# A nanobody against a KTSC domain-containing protein

The starting design was a nanobody (VHH) set against a helical face and an adjoining strand and loop of a KTSC domain-containing protein from a Saprospiraceae bacterium. Every complex described here was predicted, and effects on binding were computed from those structures rather than measured. Residues are numbered sequentially along each chain, not by an antibody scheme.

Target: MRHIGNIPHKNLVINVFKNDNKYILKVEIGPFEQVYKFLESDKIKGFQDIENLVNLEFTDSAFAIFDKMNAEYKKLII

Starting nanobody: QVQLVESGGGLVQAGGSLRLSCAASGSISSVIEMGWYRQAPGKQRELVAAILSSGSIEYADSVKGRFTLSRDNAKNTVYLQMNSLKPEDTAVYYCNVGTFGDYWGQGTQVTVSS

Predicted complex (target, then binder):
Amino acid sequence: MRHIGNIPHKNLVINVFKNDNKYILKVEIGPFEQVYKFLESDKIKGFQDIENLVNLEFTDSAFAIFDKMNAEYKKLII
Amino acid sequence: QVQLVESGGGLVQAGGSLRLSCAASGSISSVIEMGWYRQAPGKQRELVAAILSSGSIEYADSVKGRFTLSRDNAKNTVYLQMNSLKPEDTAVYYCNVGTFGDYWGQGTQVTVSS
């Protein structure tokens, strides 16, 4: 698995990797991460294509998912 | 490591007000949650109010309209303004910061007498 780029963000750590015929988008905050795997295709051929997917709508959704993950996490540790 | 110092607790009559503060020190990055939980004797620790990863604020239903959470980013400090206090608000209040680690203050006692 090869690191091919970082997408700067104020509150999230966002990295892109390549593994065989897959692009891997990792989005992280605190103890949580979301991993999205994309097969190489006519739409997904490089880092820039993944970076274009990481728009405001995507990051807003990622925050909502992380907040739900954290709510479940708290149930496990409190 | 993150260290949390709570203050502002105490004894107050029902209907009164208190303001809790929590100052965070150390390396604070990648914050998923910052806020307050409470625990009454014989009960489980529960959320009171928290700033979530998106920046929105979540309140427990039992405190909505009475408690206000605010943050001073320059000082890494959160405040809980507690108004219209009730005896059922009596608990130890804990500051919580969720980052890579899950950090808690030592707790501050709030006692509301009737």
């Amino acid at each position: 698995m090869r690191h091919i780029g970082n997408i700067p963000h104020k509150n999230l750590v966002i990295n892109v990797f390549k593994n065989d015929n897959k692009y891997i988008l990792k989005v992280e905050i605190g103890p949580f991460e979301q991993v999205y795997k994309f097969l190489e295709s006519d739409k997904i051929k490089g880092f820039q294509d993944i970076e274009n997917l990481v728009n405001l709508e995507f990051t807003d959704s990622a925050f909502a998912i992380f907040d739900k993950m954290n709510a479940e996490y708290k149930k496990l540790i409190i | 490591q993150v260290q949390l110092v709570e203050s502002g607790g105490g004894l107050v009559q029902a209907g009164g007000s208190l303001r809790l503060s929590c100052a965070a020190s150390g390396s604070i990055s990648s914050v998923i949650e910052m806020g307050w939980y409470r625990q009454a004797p014989g009960k489980q620790r529960e959320l009171v109010a928290a700033i979530l990863s998106s920046g929105s604020i979540e309140y427990a239903d039992s405190v909505k309209g009475r408690f206000t959470l605010s943050r001073d980013n320059a000082k890494n400090t959160v405040y809980l303004q507690m108004n219209s206090l009730k005896p059922e608000d009596t608990a130890v209040y804990y500051c919580n910061v969720g980052t890579f680690g899950d950090y808690w203050g030592q707790g501050t006692q709030v006692t509301v007498s009737s």

In CDR1, Ser30 hydrogen-bonded to the backbone of target Gly30, and Ile32 lay against target Phe32, Phe66 and Asn70. CDR2 covered target Phe63 and Asp67. Farther along the helix, target Lys74 formed salt bridges with binder Glu33 and Asp102 and a hydrogen bond with binder Asn96, with framework Tyr37 and Trp104 alongside.

## 1. Ser53→Arg

Ser53→Arg made predicted binding much weaker. This CDR2 serine had touched target Phe63 and hydrogen-bonded to target Asp67 through both backbone and side chain. The mutant could not be placed reliably. A long, charged side chain may have been hard to accommodate beside the aromatic surface, even with an acid nearby.

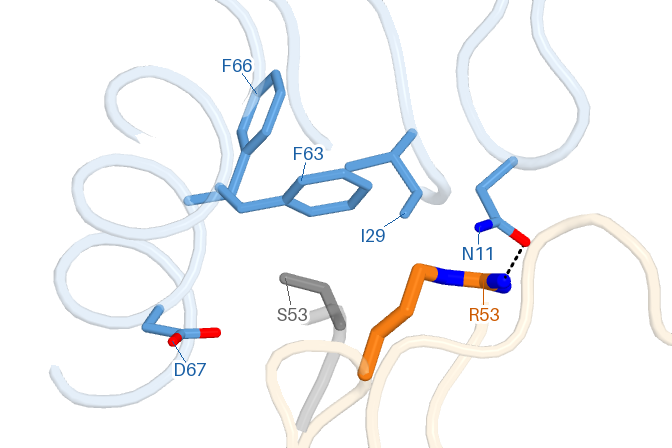
Ser53→Arg near target Phe63, Phe66 and Asp67, with the old side chain gray, the new one orange and target residues blue. Only one of the repeated predictions is pictured each time, with dashes for its possible hydrogen bonds; a bond that most other predictions lack is treated as absent in the text.

## 2. Ile32→Leu/Ser53→Val/Phe100→Tyr

The mutant Ile32→Leu/Ser53→Val/Phe100→Tyr was less likely to bind, by the model. It altered all three CDRs, at residues that had met target Phe66, Asp67 and Gly30, respectively. No dependable pose emerged, and the loss could not be assigned to one mutation.

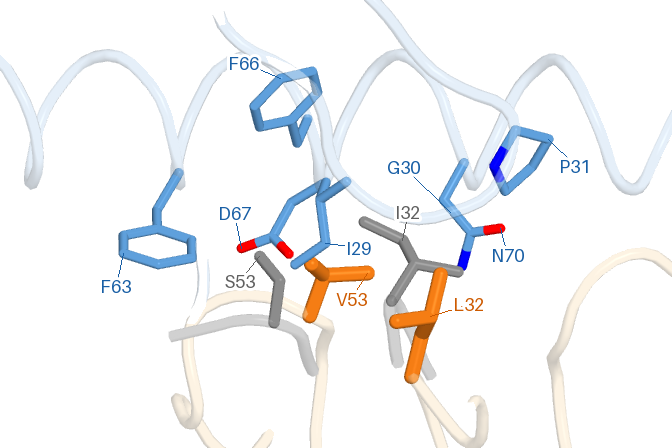
Ser53→Val and Ile32→Leu near target Ile29, Phe63, Phe66 and Asp67.

## 3. Ile32→Ser

Ile32→Ser was predicted to be severely damaging. The isoleucine had supplied a nonpolar surface to target Phe32 and Phe66, which a small, polar serine probably could not replace. The mutant's placement was uncertain.

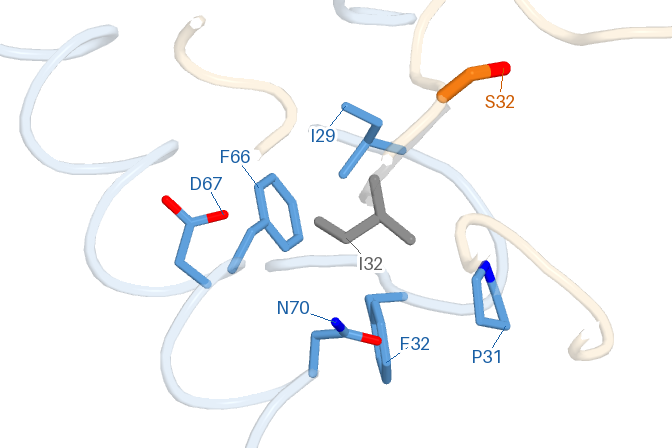
Ile32→Ser, laid onto the earlier pose, beside target Phe32, Phe66 and Asn70.

## 4. Ser54→Trp/Thr99→Ile/Phe100→Glu

Predicted affinity was lower for Ser54→Trp/Thr99→Ile/Phe100→Glu. Where the serine had touched only target Phe63, the tryptophan also reached Asn11, Ile29, Phe32 and Phe66 and hydrogen-bonded to Asp67. The nanobody shifted, however, losing Ser30's bonds to target Gly30 and Ile32's contact with target Phe66. Neither new CDR3 residue engaged the target appreciably. The local gain may have been outweighed by these losses.

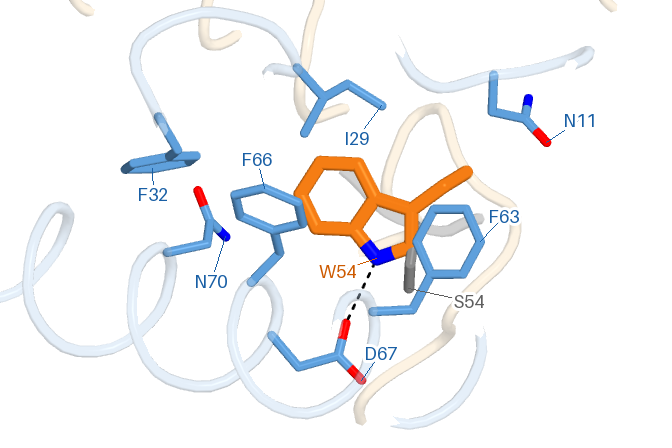
Ser54→Trp among target Ile29, Phe32, Phe63 and Phe66, with the old binder laid onto the new pose.

## 5. Ile32→Met/Ser54→Asp/Phe100→Ile

With Ile32→Met/Ser54→Asp/Phe100→Ile, predicted binding was far weaker. The replaced residues had touched the target's phenylalanines and Gly30, and the new contacts could not be established. Reshaping binder position 32 or bringing an acid near target Asp67 might have contributed.

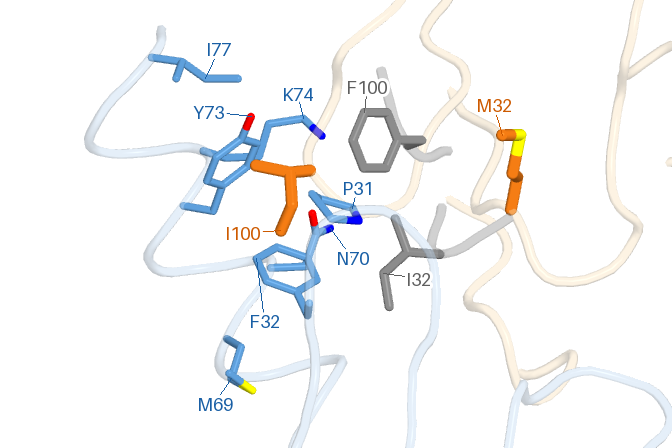
Ile32→Met and Phe100→Ile, laid onto the earlier pose, with target Pro31, Phe32, Asn70 and Tyr73.

## 6. Phe100→Arg

Phe100→Arg was predicted to be advantageous, and this mutant became the running best. The CDR3 phenylalanine had rested on target Gly30, whereas the arginine only grazed target Glu28, Gly30 and Pro31. Attraction to the acidic Glu28 was a plausible benefit, although no salt bridge appeared and the contacts alone did not explain the gain.

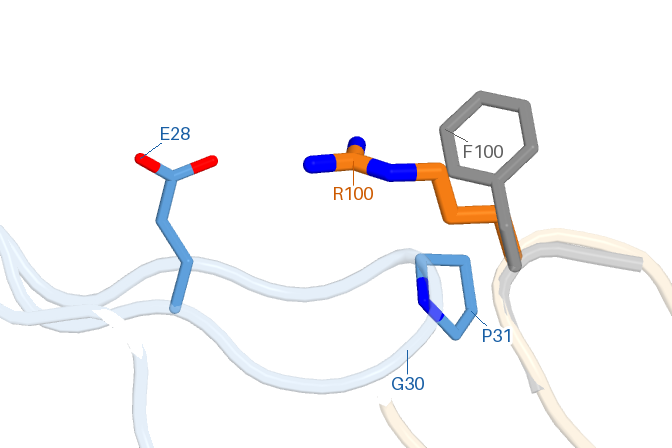
Phe100→Arg beside target Glu28, Gly30 and Pro31.

## 7. Asp102→Asn

Asp102→Asn was predicted to be tolerated, with essentially no change, and was not carried forward. The CDR3 amide kept the contact with target Ile77 but gave up the salt bridge to target Lys74. Binder Tyr37 gained a hydrogen bond to that lysine, perhaps in compensation, while binder Trp104 lost touch with it.

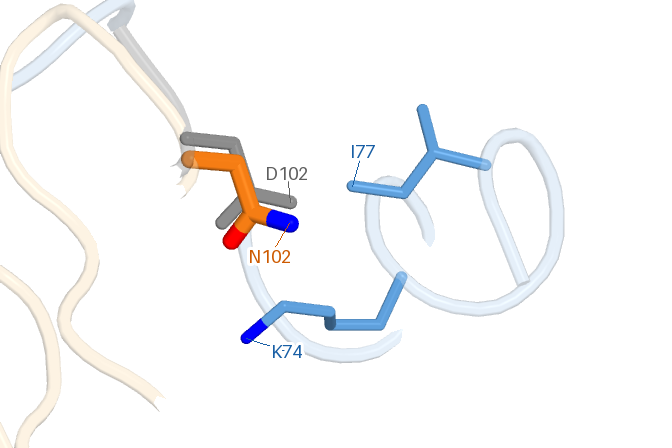
Asp102→Asn beside target Lys74 and Ile77.

## 8. Leu52→Phe

Leu52→Phe sharply lowered predicted affinity. The CDR2 leucine had sat against target Asp67, but the ring merely brushed that residue and Asn70. Binder Ser53 also lost its backbone hydrogen bond to Asp67, suggesting that the bulkier side chain disturbed the seating of the loop.

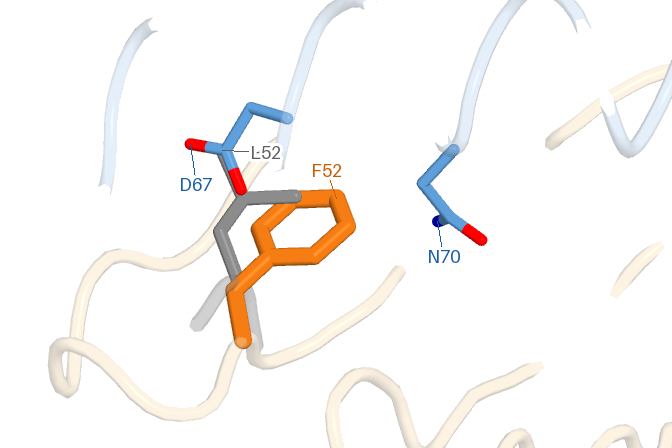
Leu52→Phe beside target Asp67 and Asn70.

## 9. Ser54→Leu/Arg100→Phe/Asp102→Asn

Predicted binding was weaker for Ser54→Leu/Arg100→Phe/Asp102→Asn. The leucine kept the contact with target Phe63 and added Asp60, but the salt bridge from binder position 102 disappeared and binder Ile32 parted from target Phe32. Since Asp102→Asn alone had been neutral, undoing the favorable arginine was a likely contributor.

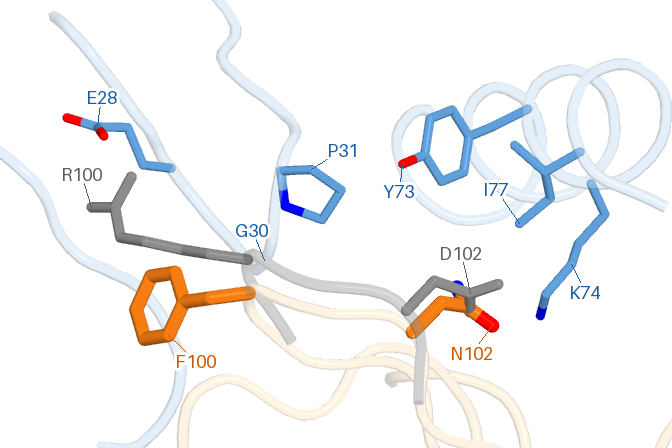
Asp102→Asn and Arg100→Phe with target Glu28, Gly30, Lys74 and Ile77.

## 10. Glu33→Leu

By the model, the Glu33→Leu mutant was far less likely to bind. The CDR1 glutamate had hydrogen-bonded to target Asn70 and paired with target Lys74. A leucine side chain can do neither, which probably explained why no convincing pose was found.

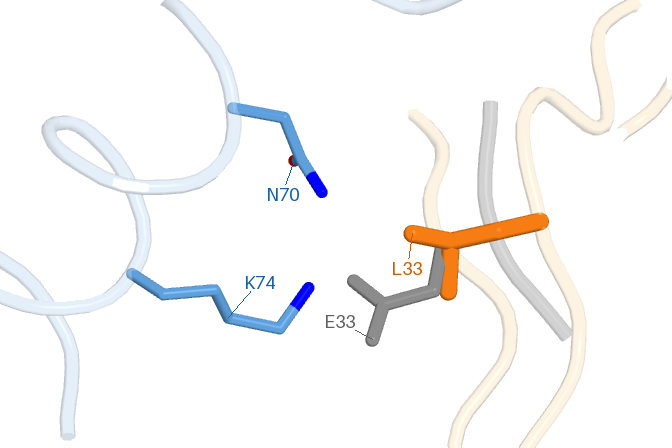
Glu33→Leu, laid onto the earlier pose, beside target Asn70 and Lys74.

## 11. Thr99→Gln

Thr99→Gln was predicted to be damaging. Both side chains at this CDR3 position only skimmed target Gly30 and Pro31. The cost may have been indirect, because binder Ser30 lost a hydrogen bond to the backbone of that glycine.

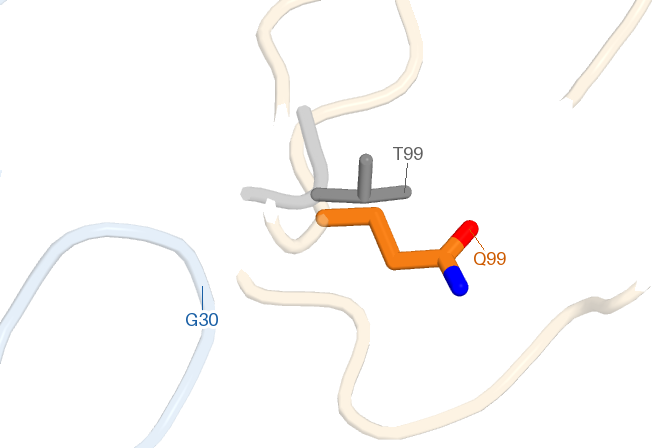
Thr99→Gln near target Gly30.

## 12. Ser54→Asn/Asn96→Tyr/Arg100→Phe

Ser54→Asn/Asn96→Tyr/Arg100→Phe gave much lower predicted affinity. Binder position 54 still touched target Phe63. The tyrosine leaned on target Lys74 in place of Asn96's hydrogen bond, and binder Asp102 lost its salt bridge, although binder Tyr37 gained a bond to the lysine. Disturbing this polar cluster may have added to the cost of removing the arginine.

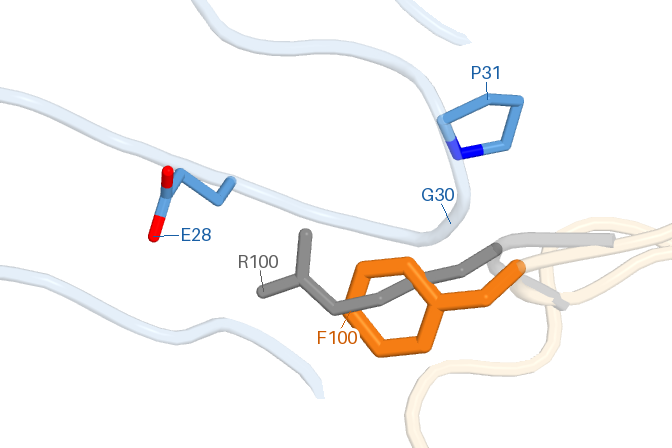
Arg100→Phe beside target Glu28, Gly30 and Pro31.

## 13. Val31→Ile/Ser53→Ile/Asp102→Asn

Val31→Ile/Ser53→Ile/Asp102→Asn made predicted binding much stronger, and all three mutations joined Arg100 in the running best. Ile53 gave up the serine's side-chain bond to target Asp67 but kept the backbone bond, and it nestled against target Ile29, Phe32, Phe63, Phe66 and Asn70. Binder Ser54 now bonded to Asp67 through both backbone and side chain.

Elsewhere in the binder, Asn102 hydrogen-bonded to target Lys74, Ile31 made no persistent contact, and Ser30 and Ile32 released target Gly30 and Phe32, respectively. Better filling of the hydrophobic patch by Ile53 was the likeliest source of the gain, although that mutation was never tested alone.

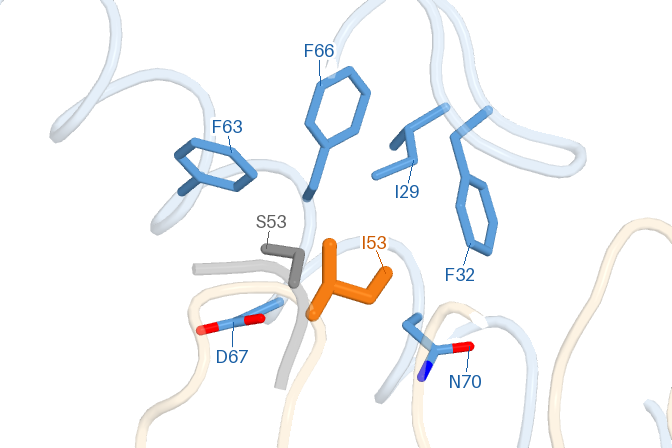
Ser53→Ile among target Ile29, Phe32, Phe63, Phe66, Asp67 and Asn70.

## 14. Met34→Arg/Ile53→Leu/Asn102→Asp

Predicted affinity fell steeply with Met34→Arg/Ile53→Leu/Asn102→Asp. The leucine retained target Ile29, Phe63 and Phe66 but missed Phe32 and Asn70. The aspartate restored the salt bridge to target Lys74 while losing Ile77. Binder position 34 had no lasting target contact before or after; it usually faces the nanobody core, where arginine could be disruptive. Poorer fit and a disturbed fold were both possible explanations.

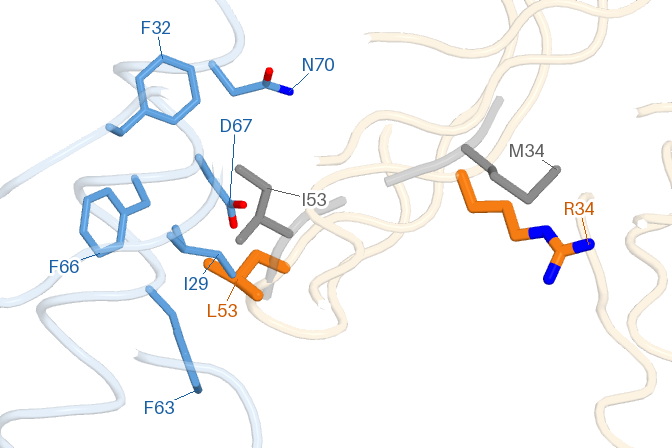
Ile53→Leu and Met34→Arg with target Phe32, Phe63, Phe66 and Asn70.

## 15. Ile32→Leu/Ser54→Asn/Arg100→Ala

The model found Ile32→Leu/Ser54→Asn/Arg100→Ala much less likely to bind. In the running best, these positions had met target Ile29, Phe63 with Asp67, and Gly30, respectively. Without a trustworthy structure for the mutant, it was unclear which interactions had been lost.

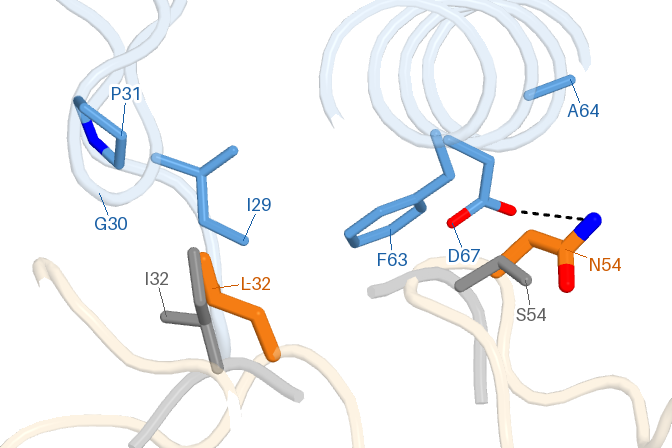
Ser54→Asn and Ile32→Leu with target Ile29, Gly30, Phe63 and Asp67.

## 16. Ser54→Ala

Ser54→Ala was predicted to be highly damaging. Alanine preserved the contact with target Phe63 and the backbone bond to target Asp67, but lacked the hydroxyl that had also bonded to this acid. Binder Glu33 lost its packing against target Asn70, and binder Asn102 its bond to target Lys74, so the hydroxyl may have helped position the wider interface.

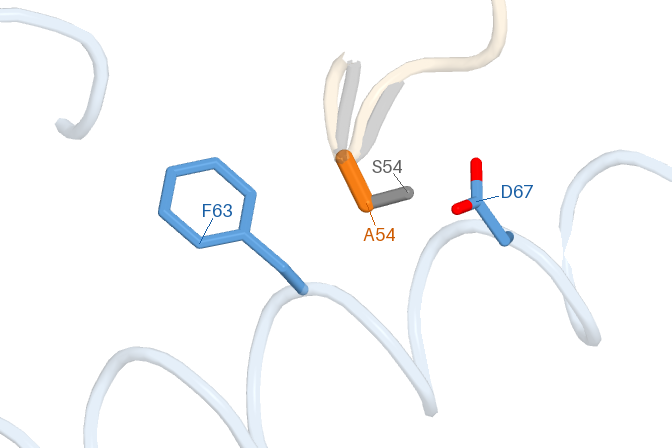
Ser54→Ala beside target Phe63 and Asp67.

## The final design and what the target favors

The best design overall was mutant 13, which carried Val31→Ile/Ser53→Ile/Phe100→Arg/Asp102→Asn. Its interface was modelled with confidence, and its predicted binding was much stronger than that of the start.

Final nanobody: QVQLVESGGGLVQAGGSLRLSCAASGSISSIIEMGWYRQAPGKQRELVAAILISGSIEYADSVKGRFTLSRDNAKNTVYLQMNSLKPEDTAVYYCNVGTRGNYWGQGTQVTVSS

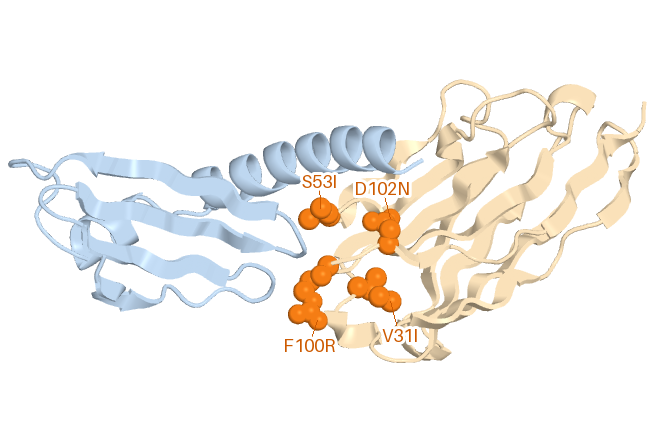
The final complex, with the target pale blue, the binder pale orange and side chains that differ from the start as orange spheres.

The predictions favored a binder that filled the hydrophobic patch of target Ile29, Phe32, Phe63 and Phe66 while satisfying the neighboring Asp67. CDR2 did this best with leucine at 52, isoleucine at 53 and a hydrogen-bonding serine at 54. Around target Lys74, the model favored glutamate at binder position 33, supported by asparagines at 96 and 102; a charge at 102 was dispensable. Beside the target's Gly30 loop, arginine at binder position 100 was preferred to phenylalanine.

Single mutations in the binder argued against serine at 32, leucine at 33, phenylalanine at 52, arginine at 53, alanine at 54 and glutamine at 99. Added bulk was not enough: the predictions favored nonpolar packing that left target Asp67 and Lys74 with their polar partners.